User: What kind of surface does this minibinder cover on its target, a hemerythrin-like domain-containing protein from Actinomycetes?

Target: MITDDDLTGVRTVHAGLRAEFGRLADVFAQPRDPAHADLLEEQLALVLALLHDHHRHEDDHLWPLLLGGVPSSKAELDELEVEHGELDPLIAAVADSTRPRDERALALAELQLFLRRHVDHEERVAFPLMLRVLTPEHLAADRRKAVADFRRHGVALVFGWLASCLDDDLLAKSMAEQPLLVRVLFRLFWWPSYQRRFRELYGTAATVPASALSGAR

Starting binder: GRAGRMRMKRFFLRWARGIYRWHDKHGRYDNADLTLFVIDTLEDTDPNDRDLKALRELLEDLHRKMKE

The predicted pose of the binder on its target:
Amino acid sequence: MITDDDLTGVRTVHAGLRAEFGRLADVFAQPRDPAHADLLEEQLALVLALLHDHHRHEDDHLWPLLLGGVPSSKAELDELEVEHGELDPLIAAVADSTRPRDERALALAELQLFLRRHVDHEERVAFPLMLRVLTPEHLAADRRKAVADFRRHGVALVFGWLASCLDDDLLAKSMAEQPLLVRVLFRLFWWPSYQRRFRELYGTAATVPASALSGAR
Amino acid sequence: GRAGRMRMKRFFLRWARGIYRWHDKHGRYDNADLTLFVIDTLEDTDPNDRDLKALRELLEDLHRKMKE
């Protein structure tokens, strides 16, 4: 069986999604200029795609494993899946560039609040089930699939994004667990690239904790 | 300059893809995945000559050690 420490990966994805939607909700309504508006749209498209991939993986693969191991969890897992579907109209409203920006920003604020509640609910229900049901082999398979999904969006972009949502201690611990080649790729290419992007997105519009920007050190 | 760097990057990508295929063919899937990260990084970023050289040396070392 897996231990609570084995849930660090999914906690990181949840924290990253929560943080990114929060940051976007703060700045999306008032871009500095057209280039900033375009970059905000690119970041929004990225995080919506990551959310979709994450929820699809849960609905298609993870929840069925948990249900098979604990059949009495069906009602609770069904409720989580329904919540994934309830996000769809909010996501559609945010993604629709033909809508007025203030309406999209309102939908984004609503989406961000719904997502916070949904993630909290999911962690209360699913994490205990994962600890009861999942094996290290299940978790390894999940991680490989998640990495393959992340590669479709750009490895430098996605791993830079994940690092931006960790505090200094957790980032240092996570990097210490990686092969040397990954640590070099991150230090020389992924993190500098993402730090520049992050500064362009949020550096003048939002106060960003120093630990979020400097986590690699 | 830039034309030389682009030519070198294209050569490195071809070589790295060959390394990927070797590891994948021989069932070394962890190494194949690491090689894909190198390939993706080269495609997703614009490394300067110094960083490109460092990355090539690291991949050469990985490939050499894993063939043993």

Advisor: It covers a mostly helical, hydrophobic patch, including target Val155, Leu181, Leu185, Phe189 and Trp190, along with the charged Arg151. The binder meets it with helices 2 and 3. All structures here are computed rather than measured, as is every verdict on whether a replacement strengthens, weakens or maintains binding.

User: Binder Val38, in helix 2, rests against target Leu181. Is V38W predicted to improve on the incumbent, the best design so far?

Advisor: No, it is a large step backward. The candidate has no reliable modelled placement on the target. Tryptophan is probably too bulky for the space valine fills.

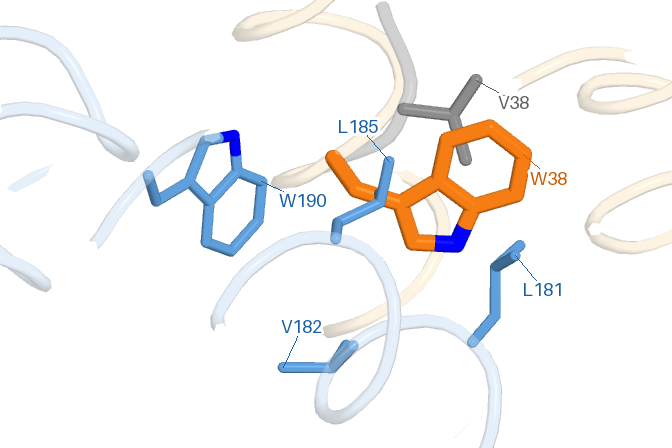
V38W beside target Leu181, Val182, Leu185 and Trp190, with the old side chain gray, the new one orange and target residues blue. Only one of the repeated predictions is pictured each time, with dashes for its possible hydrogen bonds; the discussion ignores those that don't recur across predictions.

User: Binder Asp44, in helix 2, only grazes target Gly154, Val155 and Ala156. Does D44P bind less or more avidly than the incumbent?

Advisor: Far less avidly, by prediction, and no dependable arrangement emerges. Proline lacks a backbone amide hydrogen and may distort the end of this helix.

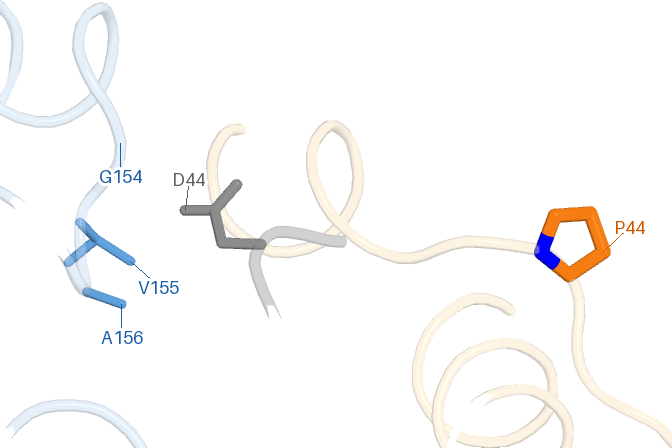
D44P laid onto the earlier design's pose, near target Gly154, Val155 and Ala156.

User: Binder Asp40, also in helix 2, lies against target Val155. Before I order D40K, does it hurt binding?

Advisor: Yes, predicted binding suffers badly, and the binder's position becomes uncertain. Reversing the charge may create repulsion with nearby target Arg151.

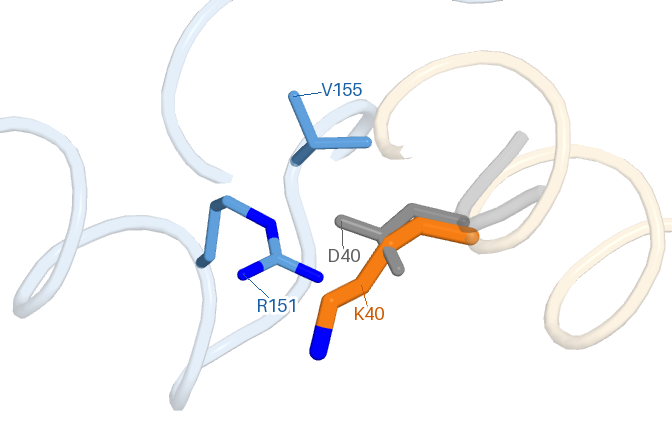
D40K laid onto the earlier design's pose, near target Arg151 and Val155.

User: Binder Phe37 reaches from helix 2 to target Arg151, Val155, Phe159, Val182 and Trp190. Is F37L a predicted improvement?

Advisor: Yes, a large one, and it becomes the incumbent. Leu37 keeps only target Val155 and Trp190 as partners. The ring may be crowded here, so that a smaller hydrophobic side chain lets the helix settle better despite touching less.

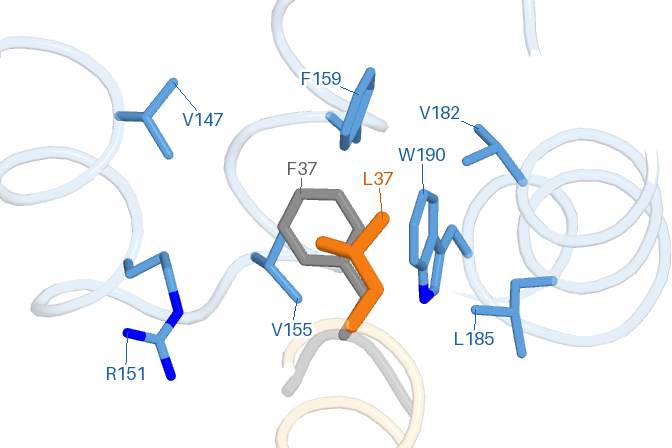
F37L among target residues including Arg151, Val155, Phe159, Val182 and Trp190.

User: In helix 3, binder Asp51 meets target Phe189. Does D51E bind less or more avidly?

Advisor: Much less avidly, the prediction says. Glu51 still meets that ring, and binder Asp44 gains a hydrogen bond to the backbone of target Val155. However, binder Leu58 loses target Leu185, and binder Leu62 loses target Leu181. The longer side chain may nudge helix 3 out of place.

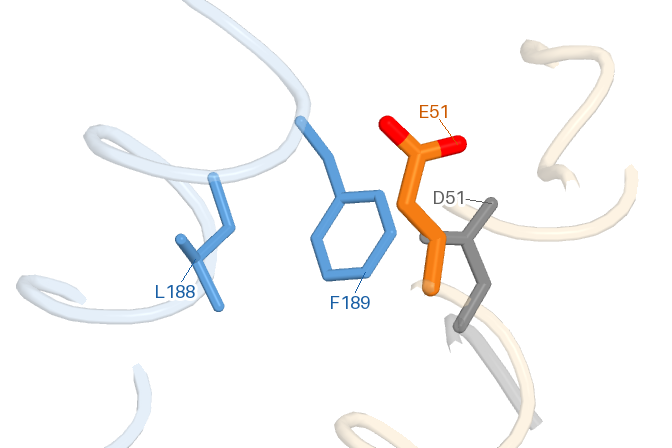
D51E next to target Leu188 and Phe189.

User: Farther along helix 3, binder Leu62 touches target Leu181. Does L62K hurt?

Advisor: Yes, binding is expected to suffer. Lys62 finds no lasting partner, binder Leu34 leaves target Leu181, and binder Leu58 leaves target Leu185. Gains elsewhere, including binder Leu37 against target Arg151, do not compensate. A charged side chain likely makes a poor cover for the target's leucine.

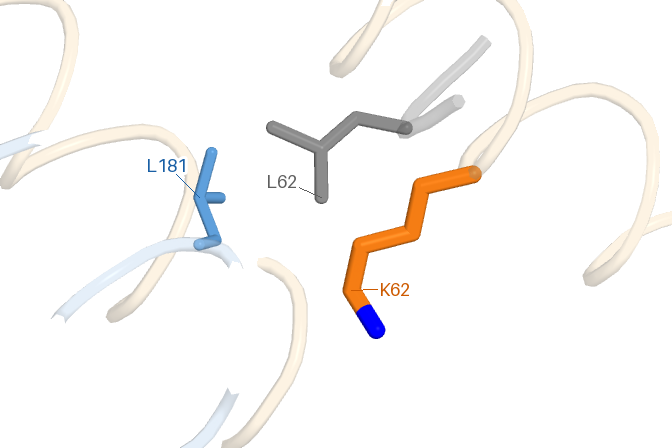
L62K near target Leu181, with the old binder laid onto the new pose.

User: Binder Leu34, in helix 2, contacts target Pro179 and Leu181 in the incumbent. Is L34P predicted to be an improvement?

Advisor: No, a major step backward. Pro34 retains only target Leu181, which binder Leu62 loses, although binder Asp44 gains contacts with target Gly154 and Val155. Proline's shorter reach and rigid backbone could both contribute.

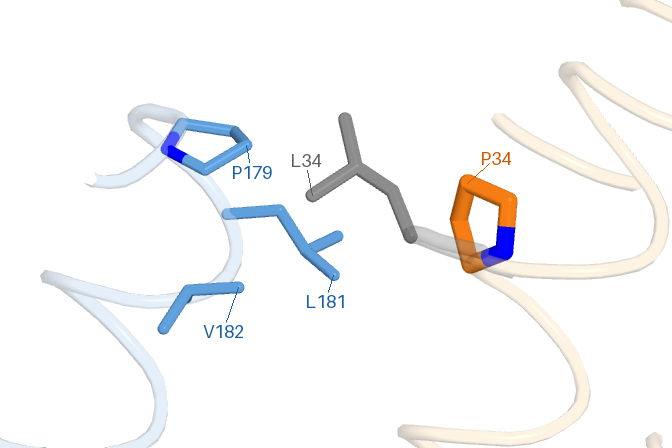
L34P beside target Pro179, Leu181 and Val182.

User: Binder Leu55, in helix 3, leans on target Phe189. Does the L55R candidate bind less or more avidly?

Advisor: Far less avidly, as computed, with no trustworthy bound arrangement. Placing a long, charged side chain against this greasy surface is probably costly.

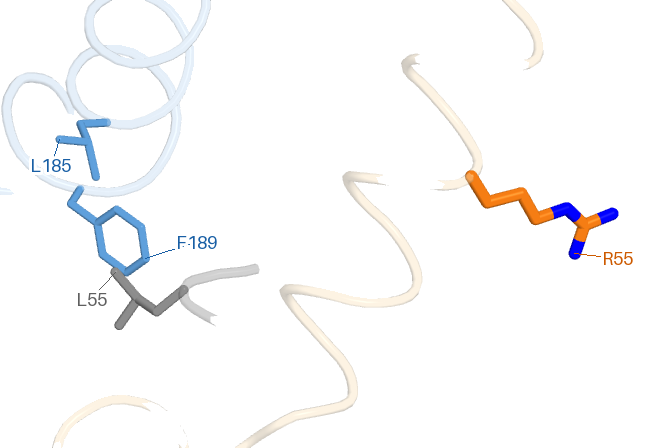
L55R laid onto the earlier design's pose, near target Leu185 and Phe189.

User: Before I order L55V, at that same leucine on target Phe189, does it hurt binding?

Advisor: No, it is actually predicted to help, and it joins F37L in the incumbent. Val55 keeps target Phe189, binder Thr45 now reaches that ring too, and binder Asp44 hydrogen-bonds to the backbone of target Val155. A shorter side chain that stays nonpolar may let its neighbours approach more closely.

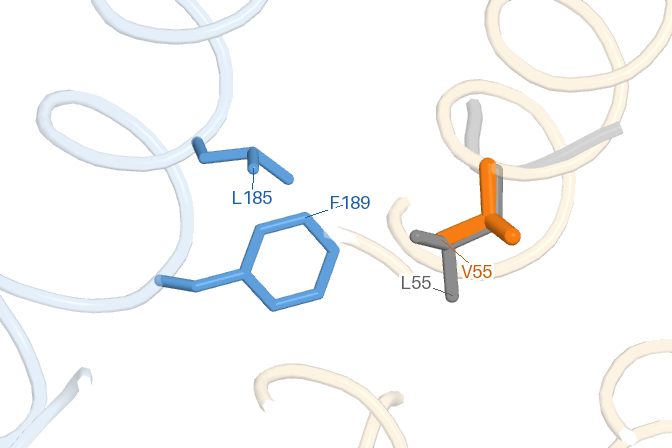
L55V beside target Leu185 and Phe189.

User: Binder Leu58, in helix 3, nestles against target Leu181, Val184 and Leu185. Is L58F an improvement?

Advisor: No, it is a large predicted setback. Phe58 has the same partners, but binder Leu34 loses target Pro179 and binder Leu62 loses target Leu181. The larger ring may prop the surfaces apart.

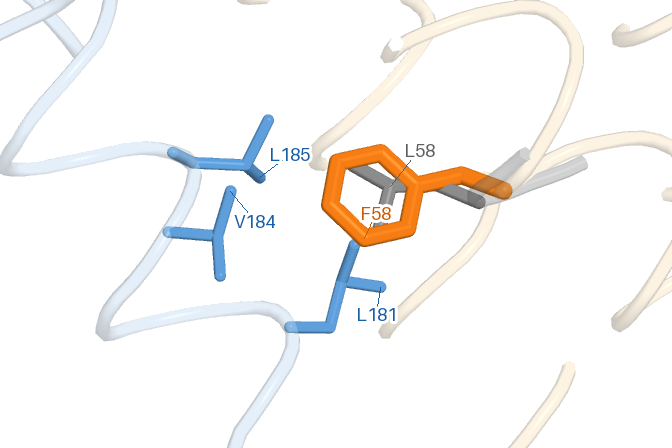
L58F with target Leu181, Val184 and Leu185.

User: Binder Leu36, in helix 2, lies along target Arg151. Does L36D bind less or more avidly?

Advisor: About equally avidly, by prediction, so the incumbent stays. Asp36 makes no persistent contact. Binder Leu37 gains contact with target Val155, while binder Asp44 loses its hydrogen bond and binder Val55 loses target Phe189. The leucine at position 36 apparently contributes little.

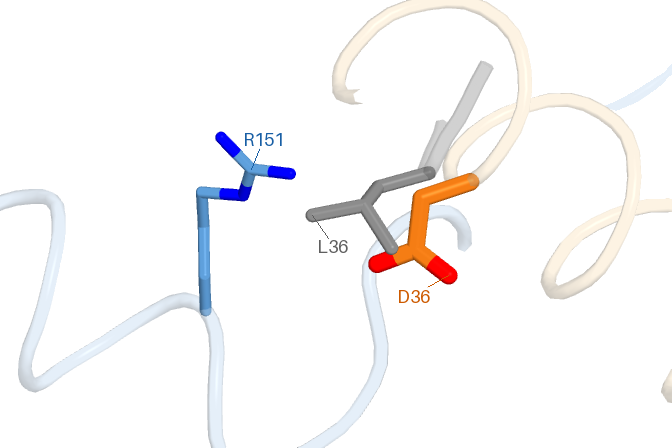
L36D near target Arg151.

User: And L36E, replacing the same leucine beside target Arg151: does that hurt?

Advisor: No, it is computed to be essentially neutral, and is not kept. Glu36 merely brushes the arginine. Binder Leu37 again gains target Val155, but binder Asp40 loses its salt bridge to target Arg151 and binder Asp44 its hydrogen bond. An extra acid near this arginine seems to offer no net benefit.

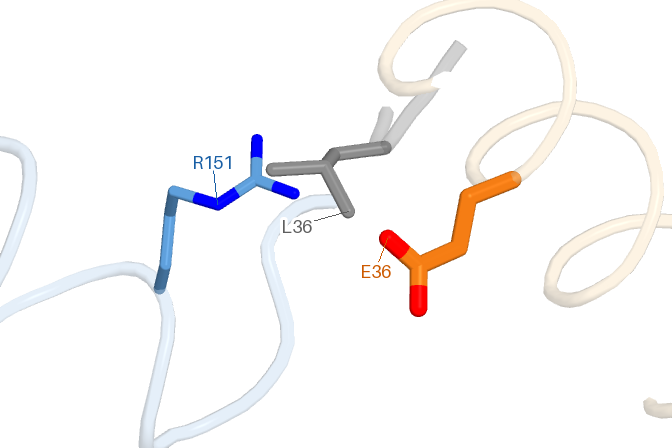
L36E near target Arg151.

User: Binder Thr45, in the loop after helix 2, touches target Phe189. Is T45S predicted to improve on the incumbent?

Advisor: Yes, it is an improvement and is carried forward. Ser45 still touches the ring, and binder Leu37 gains target Arg151, while target Val155 loses its contact with binder Asp40 and its hydrogen bond with binder Asp44. Dropping a methyl group may ease the loop's fit, though the contacts do not clearly explain the gain.

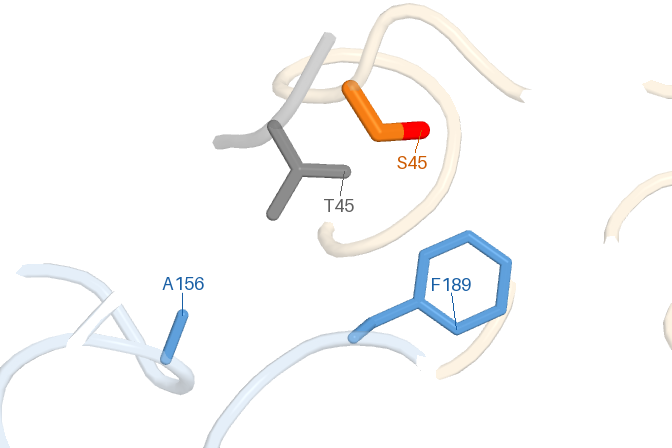
T45S beside target Ala156 and Phe189.

User: Binder Leu34 now rests on target Leu181 alone. Does L34V bind less or more avidly?

Advisor: Much less avidly, in the prediction. Val34 keeps that partner, so the contacts leave this unexplained. Valine and proline are both shorter than leucine and less suited to a helix, which could account for both results here.

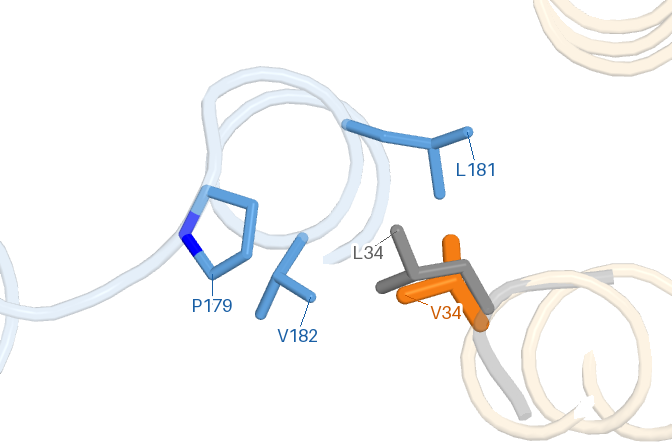
L34V beside target Pro179, Leu181 and Val182.

User: Binder Pro47, in the loop, just skims target Phe189. Before P47L goes on the order sheet, does it hurt?

Advisor: Yes, predicted binding suffers greatly. Leu47 settles against the ring and binder Asp40 regains target Val155, but binder Ser45 loses target Phe189. The loop may depend on proline for its shape.

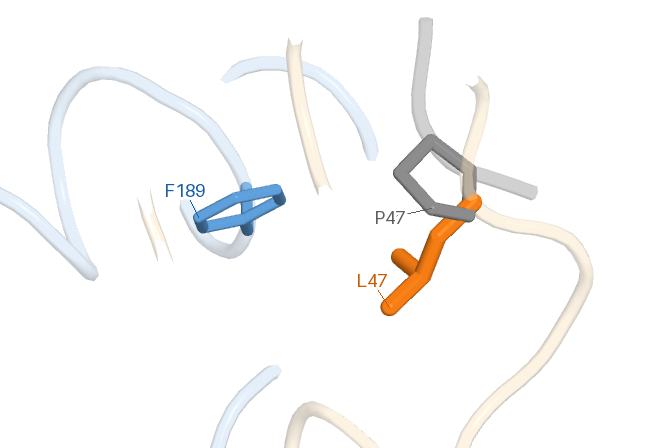
P47L next to target Phe189.

User: Is P47S, at that same proline skimming target Phe189, a predicted improvement?

Advisor: No, a large step backward. Ser47 has no stable target contact, and binder Leu37 loses target Arg151. Since a greasy and a small polar replacement both fare poorly, proline's backbone constraint is probably what matters.

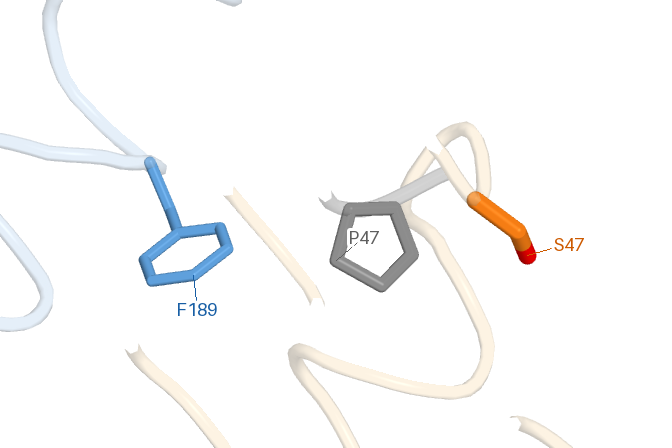
P47S next to target Phe189.

User: Which candidate comes out best overall?

Advisor: The one carrying F37L, L55V and T45S. It is predicted to bind far better than the start, and its interface is modelled with confidence.

Final binder: GRAGRMRMKRFFLRWARGIYRWHDKHGRYDNADLTLLVIDTLEDSDPNDRDLKAVRELLEDLHRKMKE

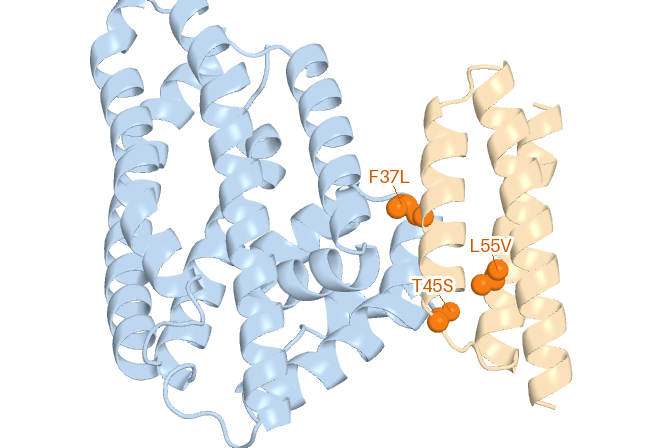
The whole final complex, with the target pale blue, the binder pale orange and the side chains changed by F37L, L55V and T45S as orange spheres.

User: So what does this target want from a binder?

Advisor: The predictions favor closely sized aliphatic side chains. Binder Leu34, Val38, Leu58 and Leu62 surround target Leu181, while binder Leu37 meets target Arg151, Val155 and Trp190. Around target Phe189, they favor compact binder residues: Ser45, Asp51 and Val55, with Pro47 probably shaping the loop.

Among polar contacts, binder Asp40 forms a salt bridge with target Arg151. Binder Thr41 hydrogen-bonds to target Trp190 and touches target Leu185 and Phe189, though no replacement tests it. Binder position 36 accepts leucine or either acid.

On the binder, the predictions favor avoiding aromatic bulk at 37, 38 and 58, positive charge at 40, 55 and 62, a longer acid at 51, and proline at 44, and they favor keeping leucine at 34 and proline at 47.